Substitutions in a two-helix minibinder against an archaeal ABM domain-containing protein

Target, an ABM domain-containing protein from Archaea: MVYLLVKHKIKDYSKFKKAFLNNLDVVKDNGSQGGYIMRNSDDKNEVFVLLRWKDMDSFKKFSESKDTRLKSPKEGTVSNVEAWFFDDVEEF
Starting minibinder, 74 residues: SMPTLEEIDKAYDKIDKDLKARLKKVEEAKAKSKSKKERERLKKQIENLFIALIKAYSAQGEAREERLEYEAQQ

The site on the target combined a greasy patch with a charged rim. L4, V6, H8, A83 and F85 lay on strands and M56, F59 and K60 on a helix; further along were the loop residues T77 to V81 and the helical residues K71, K74 and E75. In the starting design, helix 2 of the binder supplied most of the interface. Its F50 rested on M56, F59, K60 and F85, I51 on A83 and F85, and I54 on L4 and F59. Binder K43 formed a salt bridge with target D87, while binder E47 touched F85 but sat close to the like-charged D87. Towards the end of the helix, Y57 lay against R69, S58 against V81 and E62 against V78. From helix 1, D13 and D16 paired with R69, E27 paired with K60, and K20 lay against E64.

The structures were models, and whether each substitution strengthened, weakened or left binding unchanged was likewise computed, not measured. Each step was built on the best design so far, called the template.

Step 1. The first variant carried A21K + E27K + R41K + I51F. Predicted affinity fell sharply, and the starting design remained the template. In the template, E27 paired with K60 and I51 covered A83 and F85, whereas A21 and R41 made no steady contact with the target. The variant could not be placed reliably, so its new contacts are unknown. One plausible contribution is that E27K set a positive charge where an acid had faced the target's lysine, but the four substitutions were not separated.

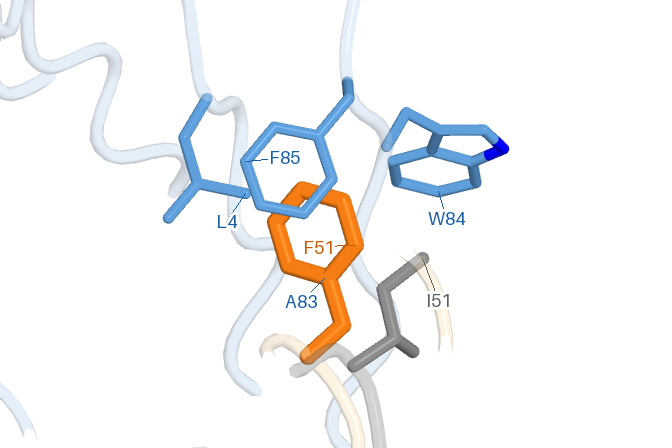
Close-up of I51F, the variant laid onto the earlier design's pose, near target L4, A83, W84 and F85; the old side chain is gray, the new one orange and the target blue. Here and below, any dashes link polar atoms that lie close in one sampled model; the text counts only contacts that most of the models share.

Step 2. Y57E + S58Y, neighbours on helix 2, were introduced together. The pair was predicted to bind more tightly and became the new template. Residue 57 moved from R69 to K74, and Y58 reached H8 and T77 as well as V81, adding a hydrogen bond to H8. K55 also came to rest on V81, although D13 and D16 lost their salt bridges with R69. The larger, aromatic and still polar tyrosine probably suited this mixed surface better than serine, though the share owed to E57 cannot be told.

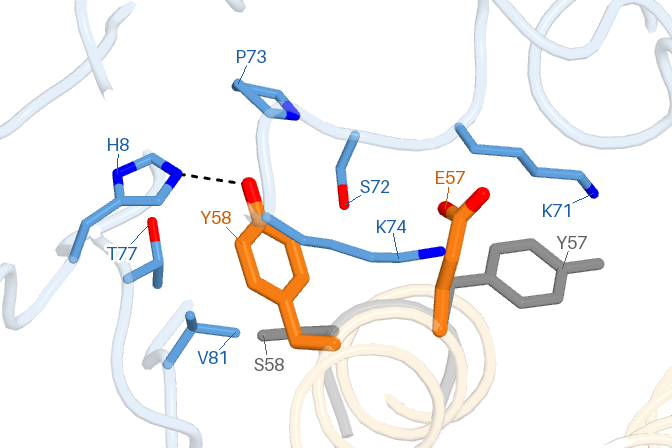
Close-up of S58Y and Y57E with target H8, K71, S72, P73, K74, T77 and V81.

Step 3. Four helix 2 positions were altered in I51P + Y58L + A59S + E65L. The modelled interaction got much weaker, and the template was kept. It had I51 on A83 and F85, Y58 bonded to H8, and only light contacts from A59 and E65. No trustworthy placement was obtained for the variant. Proline is a poor fit within a helix, which may have disturbed the whole segment, but the other three changes could also have contributed.

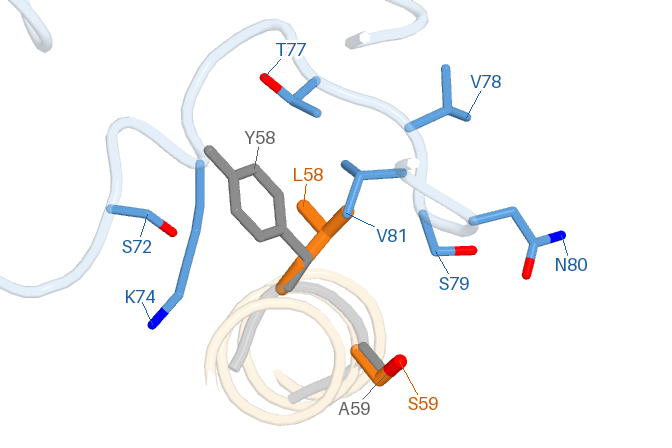
Close-up of Y58L and A59S, the variant laid onto the earlier design's pose, with target S72, K74, T77, V78, S79, N80 and V81.

Step 4. K55W + E62N were placed on the same helix. They were predicted to destabilize the complex severely, so the template stood. W55 actually gained contact with N80 and a side-chain hydrogen bond to the backbone of V81. E62 had bonded to both the side chain and the backbone of S79; N62 instead bonded to the backbone of V78. The shorter asparagine may have reached S79 less well, but the contacts do not account for so large a drop.

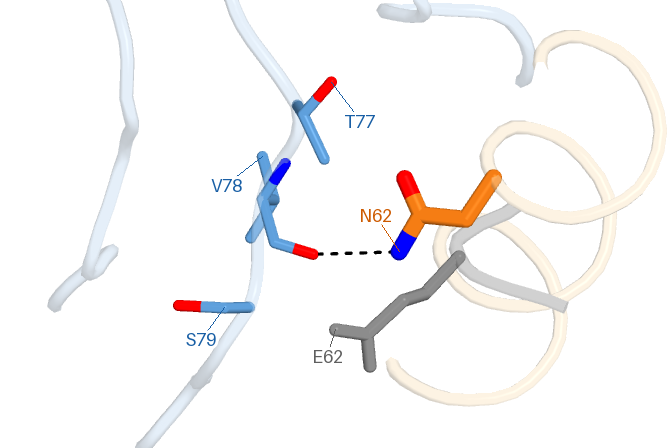
Close-up of E62N with target T77, V78 and S79.

Step 5. K43E + E47A changed two charged residues of helix 2. Predicted affinity dropped by a large margin, and the variant was set aside. K43 had formed a salt bridge with D87, and E43 made no steady contact. E47 had rested on F85, which A47 only grazed. The likeliest reason is that an acid at 43 could no longer pair with the acidic D87, although the loss at 47 came at the same time.

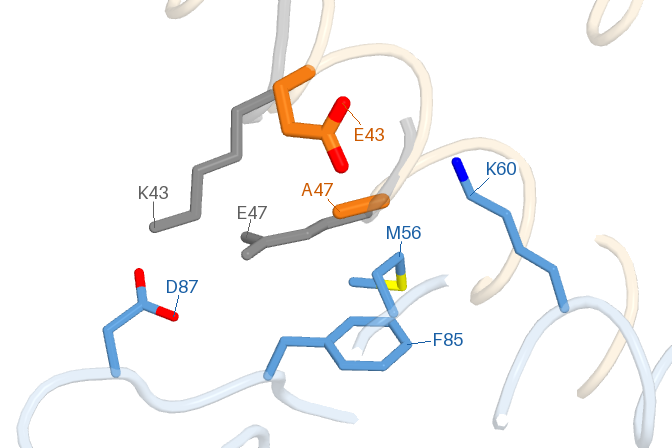
Close-up of E47A and K43E with target M56, K60, F85 and D87.

Step 6. I51M + E57W were tested next. The variant was predicted to bind more weakly, and the template did not change. M51 kept the contacts with A83 and F85. W57 left K74 and lay against F62, S63, T68 and R69, while D13 and D16 regained their salt bridges with R69. An uncharged ring at 57 gave up the attraction between E57 and the lysine, which may have outweighed the wider contact; a cost from M51 cannot be excluded.

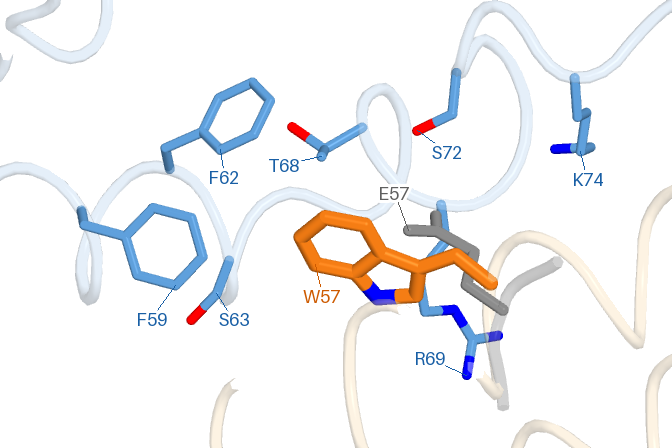
Close-up of E57W with target F59, F62, S63, T68, R69, S72 and K74.

Step 7. E47R + F50V altered the middle of helix 2. The modelled interaction weakened, and the template was retained. R47 still touched F85 and no longer set a like charge near D87, but K43 lost its salt bridge with that residue. V50 kept F59, K60 and F85 and lost M56 and S63. Valine is smaller than phenylalanine and probably filled the greasy patch less completely, though the effect of R47 was not isolated.

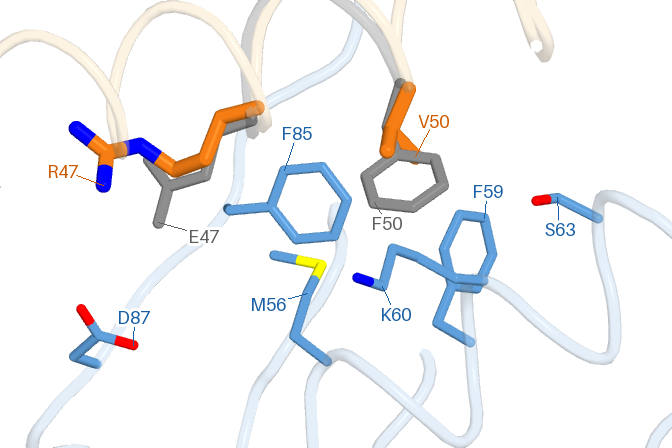
Close-up of F50V and E47R with target M56, F59, K60, S63, F85 and D87.

Step 8. K20R was a single substitution on helix 1. It was predicted to stabilize the complex and was carried forward as the new template. K20 had only skimmed S63 and E64. R20 rested on both, and its side chain bonded to the side chain and backbone of S63. Arginine keeps the positive charge and offers more hydrogen-bonding groups than lysine, which probably explains the gain; F50 lost its contact with S63.

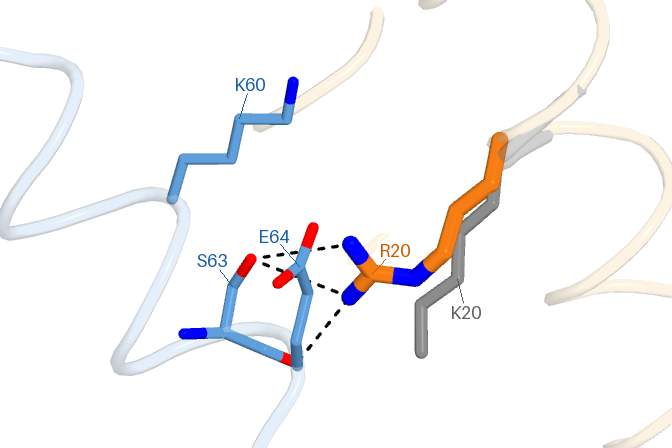
Close-up of K20R with target K60, S63 and E64.

Step 9. D18E + E62R + E65Q + L68K were combined. Predicted affinity rose, and this variant became the template. R62 bonded to T77, N80 and the backbone of S79, where E62 had bonded to S79 alone. Q65 settled on E75, K68 and R64 formed salt bridges with E75, and E69 paired with K11. Residue 18 touched nothing on the target before or after. Placing positive charge near E75 probably helped, but the four contributions were not resolved.

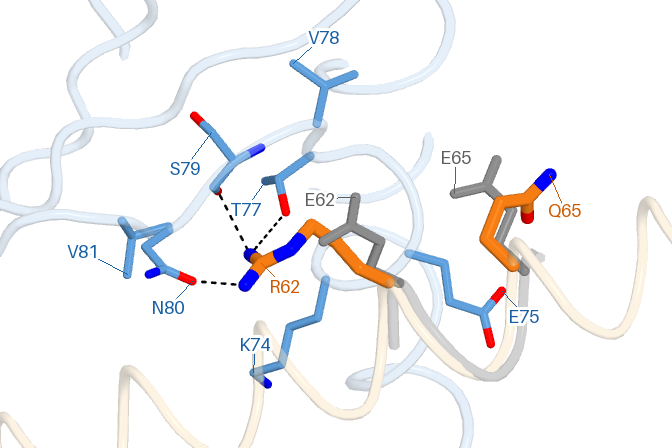
Close-up of E62R and E65Q with target K74, E75, T77, V78, S79, N80 and V81.

Step 10. E47L was tried alone. It was predicted to bind more weakly, so the template was unchanged. L47 kept F85, added M56 and removed a like charge from beside D87; Y58 also gained contact with V6. On contacts alone this should have been favourable, and they offer no explanation for the result.

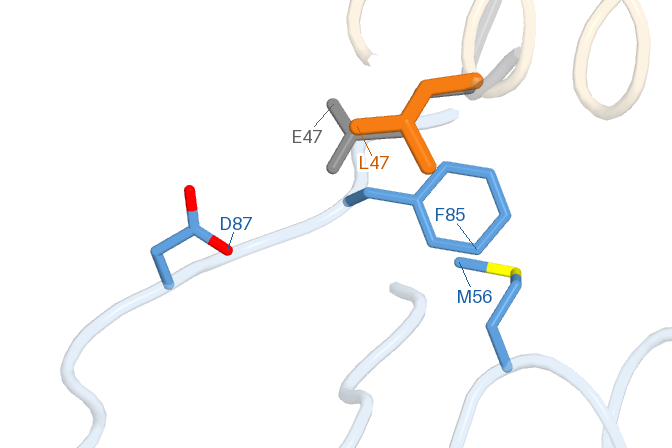
Close-up of E47L with target M56, F85 and D87.

Step 11. R62A + R64Y replaced two arginines of helix 2. The change was predicted to destabilize the complex, and the template was kept. R62 had held T77, S79 and N80, whereas A62 barely reached V78. R64 had paired with E75, whereas Y64 only brushed P73. The salt bridge between E69 and K11 also disappeared. The loss of two positive, hydrogen-bonding side chains is a sufficient explanation, though not one that divides the cost between them.

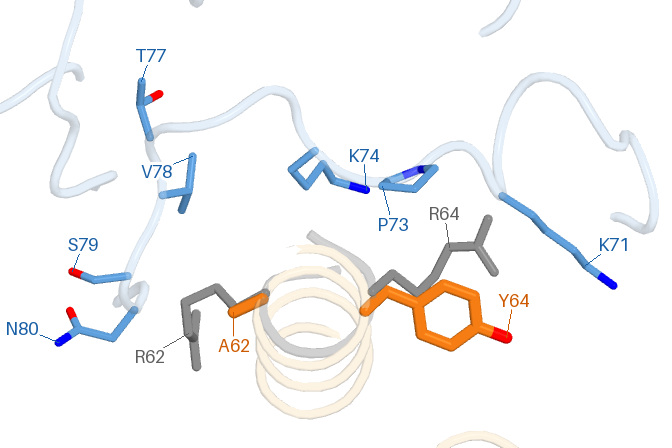
Close-up of R62A and R64Y with target K71, P73, K74, T77, V78, S79 and N80.

Step 12. E27D + Q65H were made together. Predicted affinity was essentially unchanged, and the template was not replaced. D27 retained only a faint contact with K60 in place of the salt bridge, as might be expected of a shorter acid. H65 rested on E75 as Q65 had, and E69 lost its pairing with K11. The result suggests that these edge contacts contributed little, or that small effects cancelled.

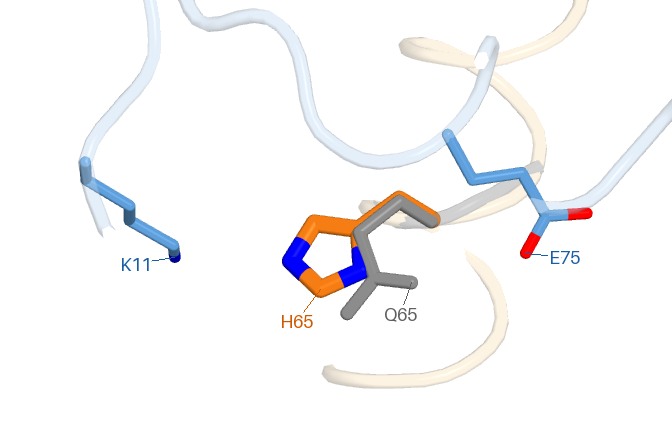
Close-up of Q65H with target K11 and E75.

Step 13. Y58A was tested by itself. The modelled interaction became weaker, and Y58 stayed in the template. Y58 had bonded to H8 and covered K74, T77 and V81; A58 kept only V81. E57 lost its salt bridge with K74, and R62 its hydrogen bond to T77. Because nothing else was altered, the drop can be assigned to this residue, probably through the loss of its size and polar group.

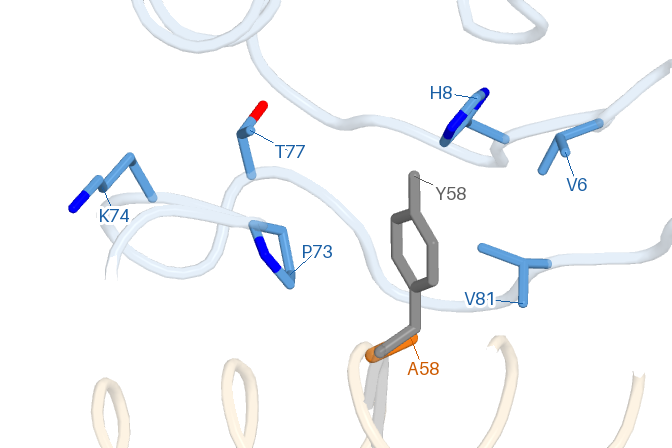
Close-up of Y58A with target V6, H8, P73, K74, T77 and V81.

Step 14. E47N + Y58M were combined. Predicted affinity fell, and the template remained in place. N47 stayed on F85. M58 still covered H8, K74 and V81 but lost T77 and the hydrogen bond to H8, and E57 again lost K74. New contacts arose elsewhere, including a hydrogen bond from R64 to the backbone of K71. Methionine has bulk but cannot replace the tyrosine hydroxyl, a likely part of the cost, with N47 a possible contributor.

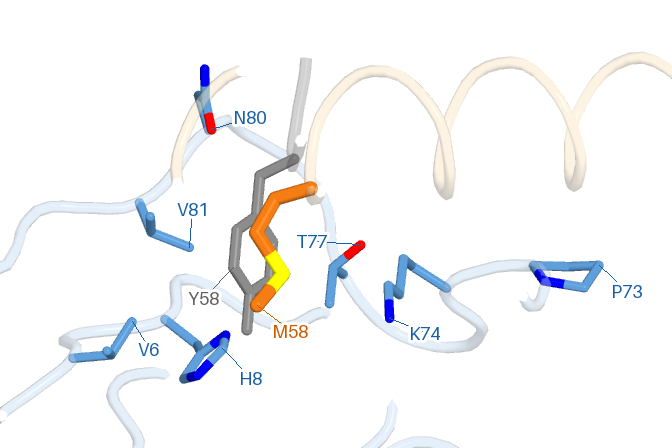
Close-up of Y58M with target V6, H8, P73, K74, T77, N80 and V81.

Step 15. R20K + R62E returned two positions to earlier residues. The variant was predicted to bind far more weakly and was not adopted. R20 had bonded to S63 and paired with E64; K20 made no steady contact. E62 gained a salt bridge with K11 but lost T77, V78 and N80. Both arginines had offered more hydrogen-bonding groups than their replacements, a probable reason for the fall, although the two losses were not separated.

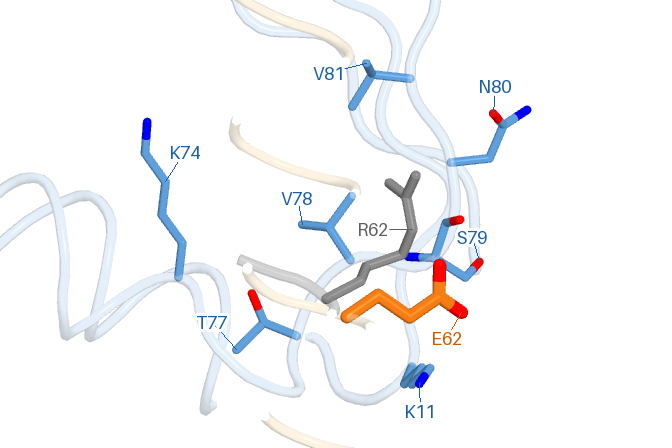
Close-up of R62E with target K11, K74, T77, V78, S79, N80 and V81.

Step 16. R20Q + F50L + K55S + R64M spread changes over both helices. The modelled interaction weakened greatly, and the template was left as it was. Q20 kept E64 but lost S63, L50 lost F85, and M64 exchanged the salt bridge with E75 for contacts with K71, S72 and P73. Residue 55 only grazed V81 in either form. Removing two positive charges and an aromatic ring probably all counted, in unknown proportion.

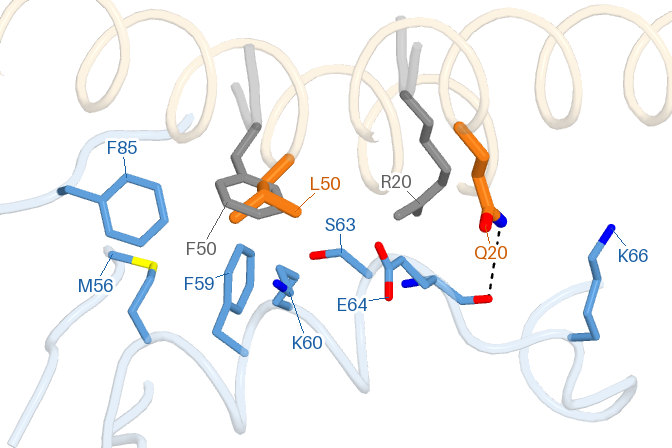
Close-up of F50L and R20Q with target M56, F59, K60, S63, E64, K66 and F85.

The best design overall was therefore the template from step 9, which was predicted to bind far more tightly than the starting minibinder.

Best design: SMPTLEEIDKAYDKIDKELRARLKKVEEAKAKSKSKKERERLKKQIENLFIALIKAEYAQGRARQERKEYEAQQ

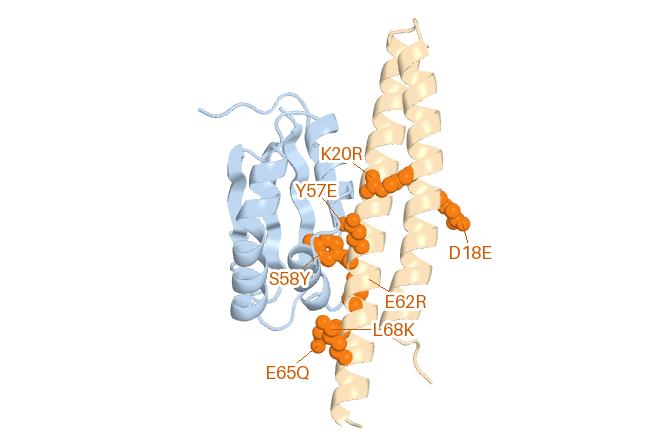
The whole final complex, target pale blue and binder pale orange, with the side chains that differ from the start as orange spheres.

Taken together, the predictions favored a greasy centre flanked by well-matched charges. At the centre, F50, I51 and I54 covered the patch formed by L4, M56, F59, A83 and F85. Valine or leucine at 50, and phenylalanine, proline or methionine at 51, appeared only in weaker variants, always alongside other changes; I54 was never varied. Position 58 favored a side chain both large and polar. Tyrosine met H8, K74, T77 and V81, and its replacement by alanine alone was unfavourable.

Around the centre, the predictions favored arginine at 20, facing S63 and E64, with the gain from lysine isolated in a single substitution. Arginine at 62 suited the polar loop from T77 to N80, and positive residues at 64 and 68 suited E75, but these rest on combined changes. An acid at 57 matched K74, and lysine at 43 matched D87, with the same reservation. Glutamate at 47 was preferred to leucine for reasons the contacts do not show. Position 27 seemed tolerant of either acid.

What the predictions advise against is shrinking Y58, trimming F50, placing proline within helix 2, or setting an acid at 43 opposite D87. They also caution that added contact is not enough: W55, W57 and L47 all gained neighbours in variants that were predicted to bind more weakly.